Mutating an antibody against a glycosyltransferase-like domain

The target is a glycosyltransferase 2-like domain-containing protein from Methylobacterium tardum, or possibly one domain of it: MNTSGQTICLSMIVKNEAHCIRRCLDSVRPIIDHWVIVDTGSTDGTQDVIRSAMADLPGRLVERPWVDFAHNRSEALALARPHGTYSLIIDADDELVIPPGFTIPKLDIPSYSFTISDRHTEYARIQLVSNALSWC

The starting binder is an antibody Fv: VH: EVQLVQSGAEVKKPGESLKISCKGSGYTFTDHGLGWVRQMPGKGLEWMGIIWPNANIARYSPSFQGQVTISADKSISTAYLQWSSLKASDTAMYYCARGDDKHQAFAFWGQGTLVTVSS VL: DIVMTQSPDSLAVSLGERATINCKSSQSLDYDDDSKSYLAWYQQKPGQPPKLLIYWASKRVSGVPDRFSGSGSGTDFTLTISSLQAEDVAVYYCQQYSGYPRTFGQGTKVEIK

The site centers on target residues 22 to 35 and 51 to 60, each stretch running from a helix through a loop into a strand. Charged side chains such as R22, D26, D33 and R60 lie alongside nonpolar P30, L57 and P58. Antibody residues are marked VH or VL and numbered sequentially along each chain. All structures and binding outcomes here are computational estimates, and none has been measured. Each variant is compared with the best design so far, called the working design.

The first variant is VH D100S, in CDR-H3, where the aspartate only grazes target A55. Predicted binding is reduced, and the variant has no reliable modelled position on the target. So faint a contact does not explain the loss.

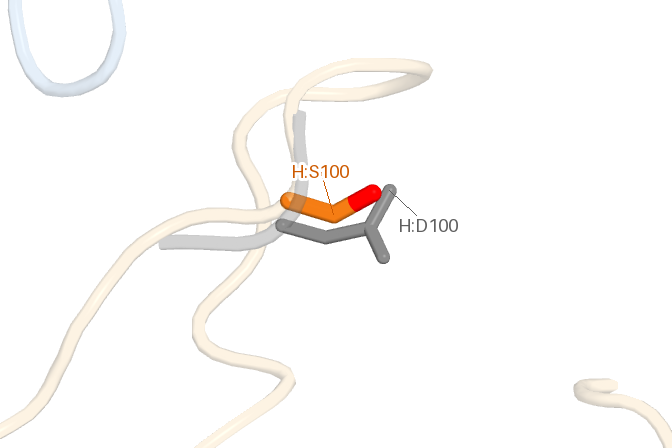
VH D100S, with the old side chain gray and the new one orange; target residues are blue in close-ups, but none is near enough to appear here. These views use one predicted model apiece and draw its polar contacts as dashes; only those that persist from model to model count as bonds in the text.

VH R59L changes a CDR-H2 arginine that forms a salt bridge with target D33, hydrogen bonds to the backbone of R29 and I32, and rests against P30. The mutation is predicted to be very harmful, leaving the binding geometry uncertain. Leucine has neither a charge nor side-chain hydrogen bond donors, so losing the polar network is the likely cause.

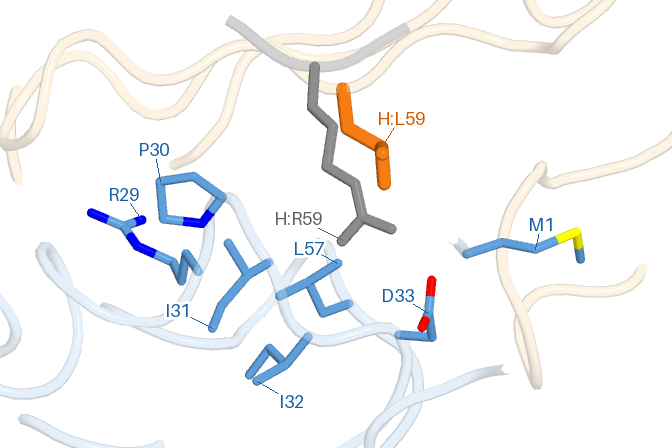
VH R59L laid onto the earlier pose, with target residues including R29, P30, I32 and D33.

In CDR-L1, VL D33N alters an aspartate that lies against target R60 and L79 and makes a salt bridge with R60. This variant is predicted to bind much more weakly, and its contacts cannot be assigned with confidence. Asparagine is almost the same shape but neutral, which suggests that the negative charge matters.

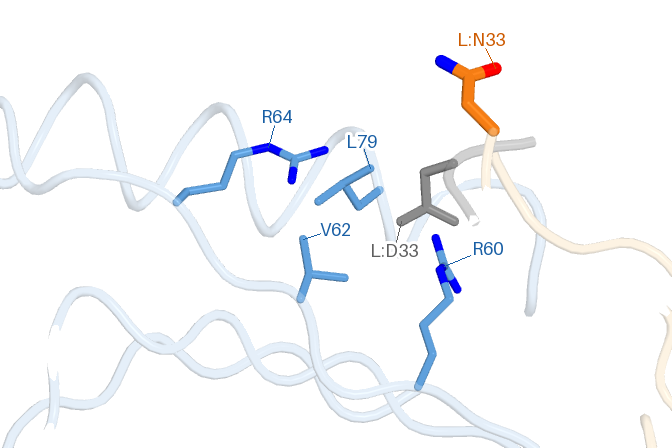
VL D33N laid onto the earlier pose, with target R60, V62, R64 and L79.

VL S98V replaces a CDR-L3 serine that brushes target H34 and P58. Predicted binding is sharply reduced, and no dependable pose emerges. The branched valine may crowd its neighbors or distort the loop, though the contacts alone do not show this.

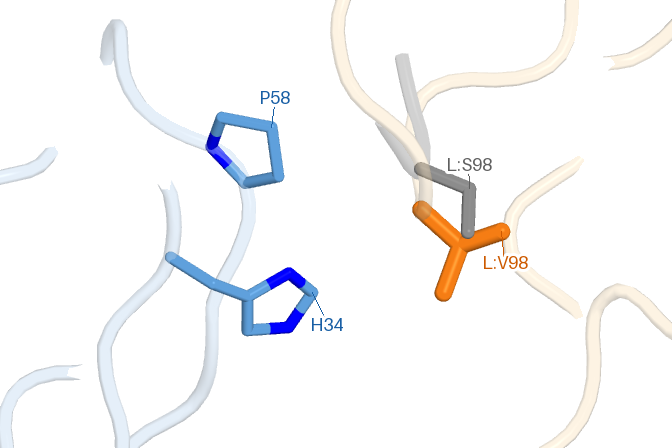
VL S98V beside target H34 and P58.

VH R59G removes the side chain that reaches target R29, P30, I32 and D33. It is predicted to be very harmful, with no clear placement for the antibody. Glycine and leucine differ greatly in size and flexibility, so their shared outcome points to the missing salt bridge and hydrogen bonds.

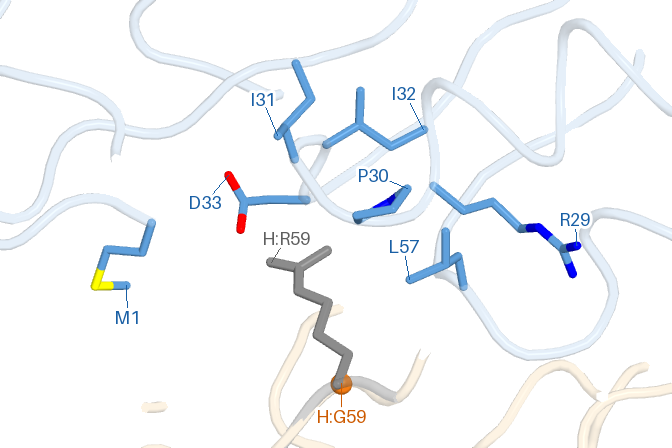
VH R59G laid onto the earlier pose, with target residues including R29, P30, I32 and D33.

VH H32T exchanges a CDR-H1 histidine in slight contact with target S52. The variant is predicted to bind more weakly, and its pose is uncertain. A ring may fill this space or support the loop better than a short, branched side chain.

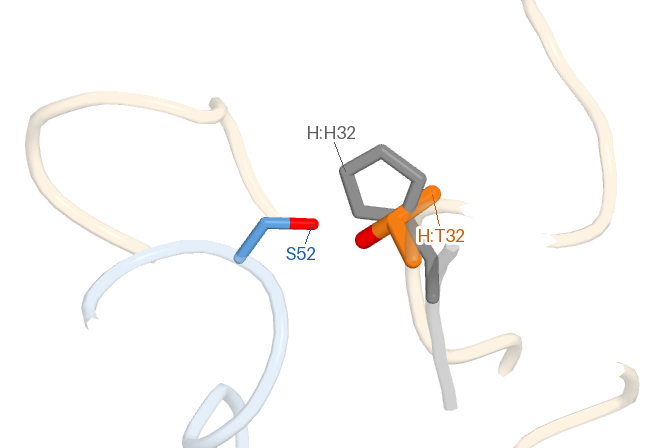
VH H32T beside target S52.

The next variant combines VH I57T + VH Q104Y + VL Y31I + VL D33P. VH I57 sits against target P30, and VH Q104 against A55. VL Y31 touches target H34, R60 and H83 and hydrogen bonds to H34 and the G59 backbone, while VL D33 pairs with R60. Predicted binding is reduced, with no trustworthy pose to inspect. Losing the polar groups of CDR-L1 is a plausible cause, but no mutation can be singled out, and it is unclear why the penalty is milder than for VL D33N. The starting antibody remains the working design.

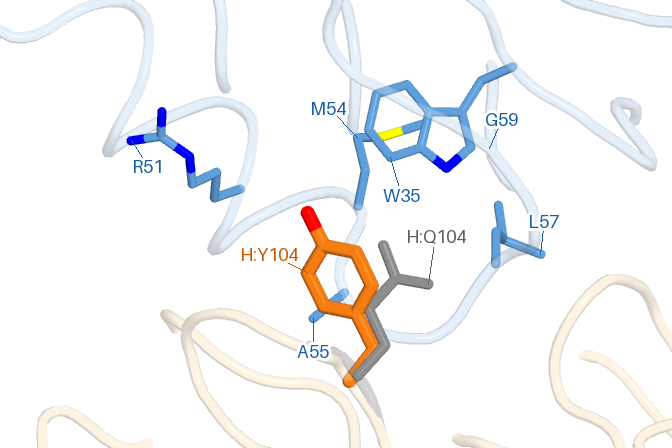
VH Q104Y laid onto the earlier pose, with target residues including W35, M54, A55 and G59.

VH D31Y changes a CDR-H1 aspartate that lies against target R22 in a salt bridge, while its backbone hydrogen bonds to R22 and S52. Predicted binding is greatly improved, and the mutation joins the working design. Tyrosine keeps the packing and backbone bond with R22, giving up the salt bridge and the bond to S52. Elsewhere, VH H32 and VH D101 settle against target S52, and VL D33 loses its packing against R60 but keeps the charge pair. An aromatic ring can lie favorably along an arginine, and this, with the closer fit around S52, may outweigh the lost bonds.

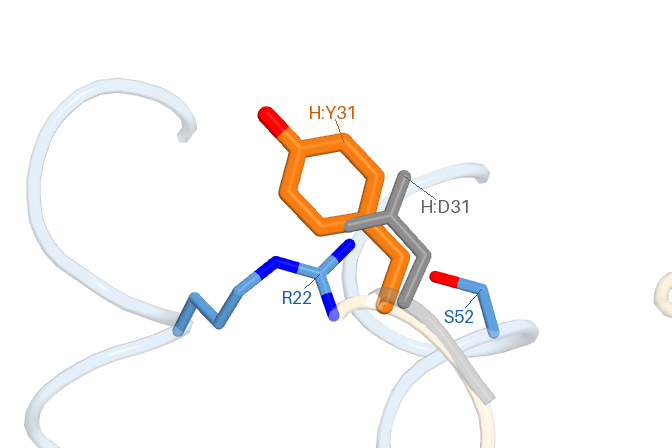
VH D31Y with target R22 and S52.

VL D33Y replaces an aspartate that now forms salt bridges with target R60 and R64 and touches L79. It is predicted to be harmful. The antibody shifts, and the tyrosine meets target H34, G59, R60 and H83, hydrogen bonding to H34 and the G59 backbone. VH gains contacts with target P30, I98 and D56, but VH H32, I50 and W52 lose their packing against target S52, D56 and L57, respectively. The new contacts apparently do not repay the lost charge and altered fit, so the aspartate stays.

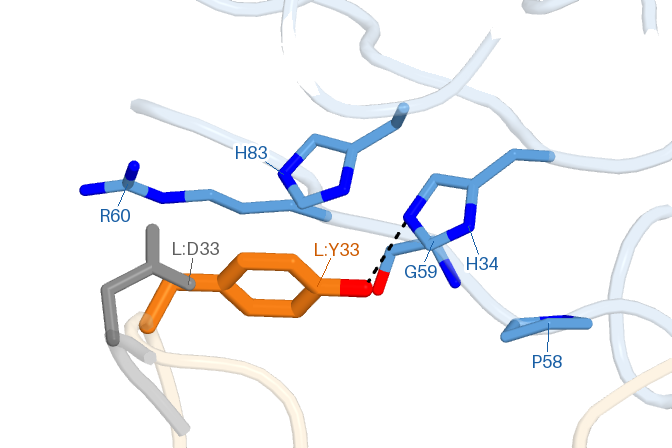
VL D33Y, with the old binder laid onto the new pose, near target H34, P58, G59, R60 and H83.

VL Y97W enlarges a CDR-L3 tyrosine that just reaches target P58. The variant is predicted to bind far more weakly and cannot be placed reliably. That marginal contact offers little explanation, though tryptophan might fit poorly within the antibody itself.

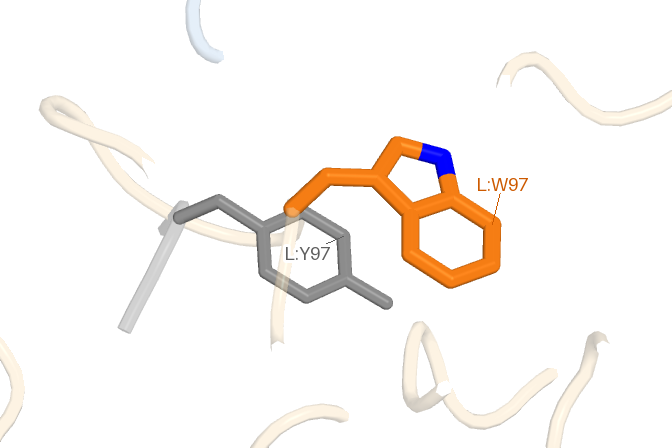
VL Y97W, with no target residue close enough to draw.

In the same loop, VL Y100L swaps a tyrosine resting on target L57 and P58. It is predicted to be helpful and is carried forward with VH D31Y. Leucine touches the same residues, so the contacts do not reveal the source of the gain. A smaller, wholly nonpolar side chain may simply suit this hydrophobic patch better.

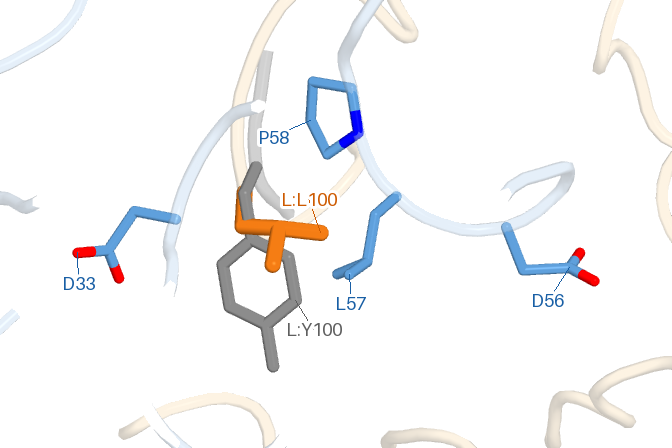
VL Y100L with target D33, D56, L57 and P58.

VH G99E + VH D101L + VL Y97L + VL L100I alters both CDR3 loops. The backbone of VH G99 hydrogen bonds to target D56, and VH D101 lies against S52. VL Y97 skims target P58, while VL L100 covers L57 and P58. Predicted binding is greatly reduced, no convincing pose results, and the working design is unchanged. Glutamate adds bulk and negative charge near target D56, which could be unfavorable, but any of the mutations may contribute.

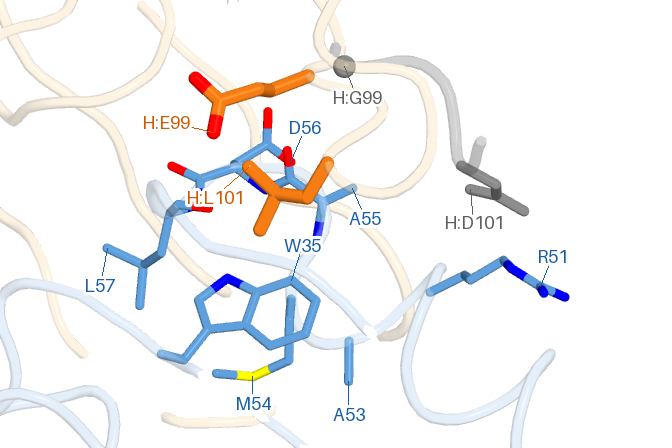
VH G99E + VH D101L laid onto the earlier pose, with target residues including R51, A53, A55 and D56.

Another variant combines VH H32Y + VH W52F + VH N54K + VL S98A. VH H32 touches target S52, VH W52 lies against R29 and L57, VH N54 hydrogen bonds to D26, and VL S98 grazes H34 and P58. This variant is predicted to bind more tightly and becomes the working design.

VH Y32 now reaches target A55 as well as S52, and VH K54 forms a salt bridge with D26. VH F52 and VL A98 keep their predecessors' contacts, and VH R59 adds a hydrogen bond to the target P30 backbone. In exchange, VH Y31 loses its backbone bond to target R22, VL L100 its contact with L57, and VL R102 a bond to the A55 backbone. The new charge pair and broader ring contact are plausible benefits, but the credit belongs to the set as a whole.

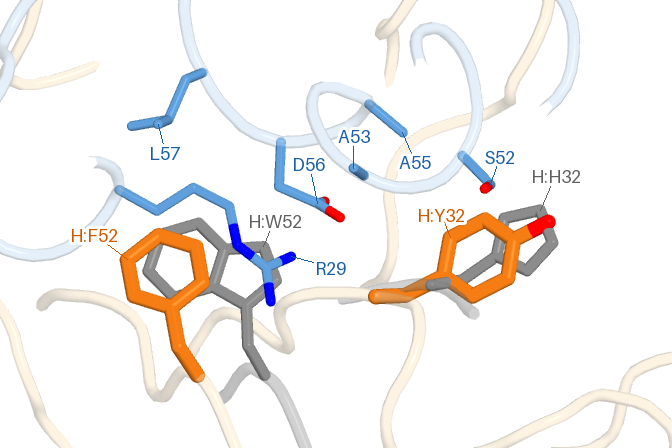
VH H32Y + VH W52F with target R29, S52, A53, A55, D56 and L57.

VL D34S changes a CDR-L1 aspartate that only just touches target R60. It is predicted to be harmless, with binding essentially unchanged, and is not carried forward. Serine makes no consistent contact with the target, suggesting that this position contributes little, unlike neighboring VL D33.

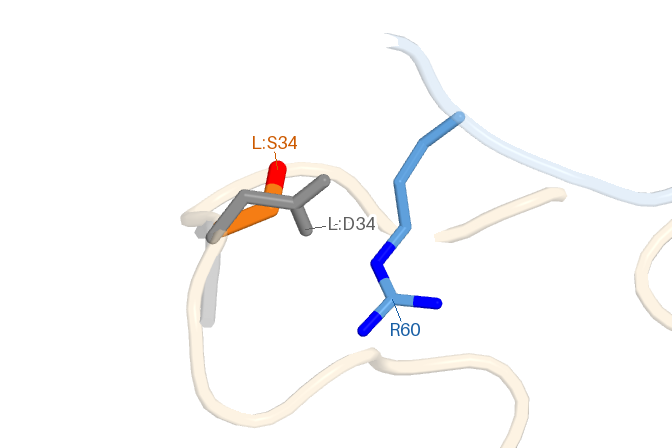
VL D34S beside target R60.

The best design overall carries VH D31Y + VH H32Y + VH W52F + VH N54K + VL S98A + VL Y100L. It has a confidently modelled interface and is predicted to bind much more tightly than the starting antibody.

Its sequence is: VH: EVQLVQSGAEVKKPGESLKISCKGSGYTFTYYGLGWVRQMPGKGLEWMGIIFPKANIARYSPSFQGQVTISADKSISTAYLQWSSLKASDTAMYYCARGDDKHQAFAFWGQGTLVTVSS VL: DIVMTQSPDSLAVSLGERATINCKSSQSLDYDDDSKSYLAWYQQKPGQPPKLLIYWASKRVSGVPDRFSGSGSGTDFTLTISSLQAEDVAVYYCQQYAGLPRTFGQGTKVEIK

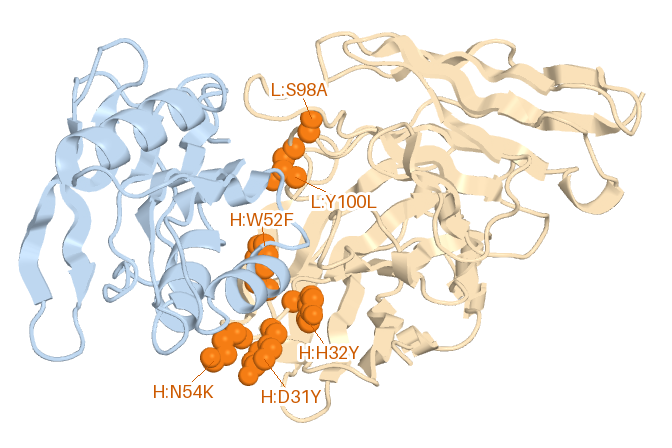
The whole final complex, with the target pale blue, the binder pale orange and the mutated side chains as orange spheres.

Against this target, the predictions favor keeping charged anchors on both chains: arginine at VH 59 for target D33 and the nearby backbone, and aspartate at VL 33 for target R60. They also favor tyrosine at VH 31 against target R22 and leucine at VL 100 against P58. Tyrosine at VH 32, phenylalanine at VH 52, lysine at VH 54 opposite target D26, and alanine at VL 98 are supported as a group. VL Y31 contacts target H34, R60 and H83, and VH G33 and G99 offer their backbones to D56, although no variant isolates their contributions.

The predictions argue against removing either anchor's charge, adding bulk at VL 97 or 98, or placing threonine at VH 32 or serine at VH 100. Light contact with the target is no guarantee that a position is free to change: VL D34 accepts serine, but several other residues on the fringe prove sensitive.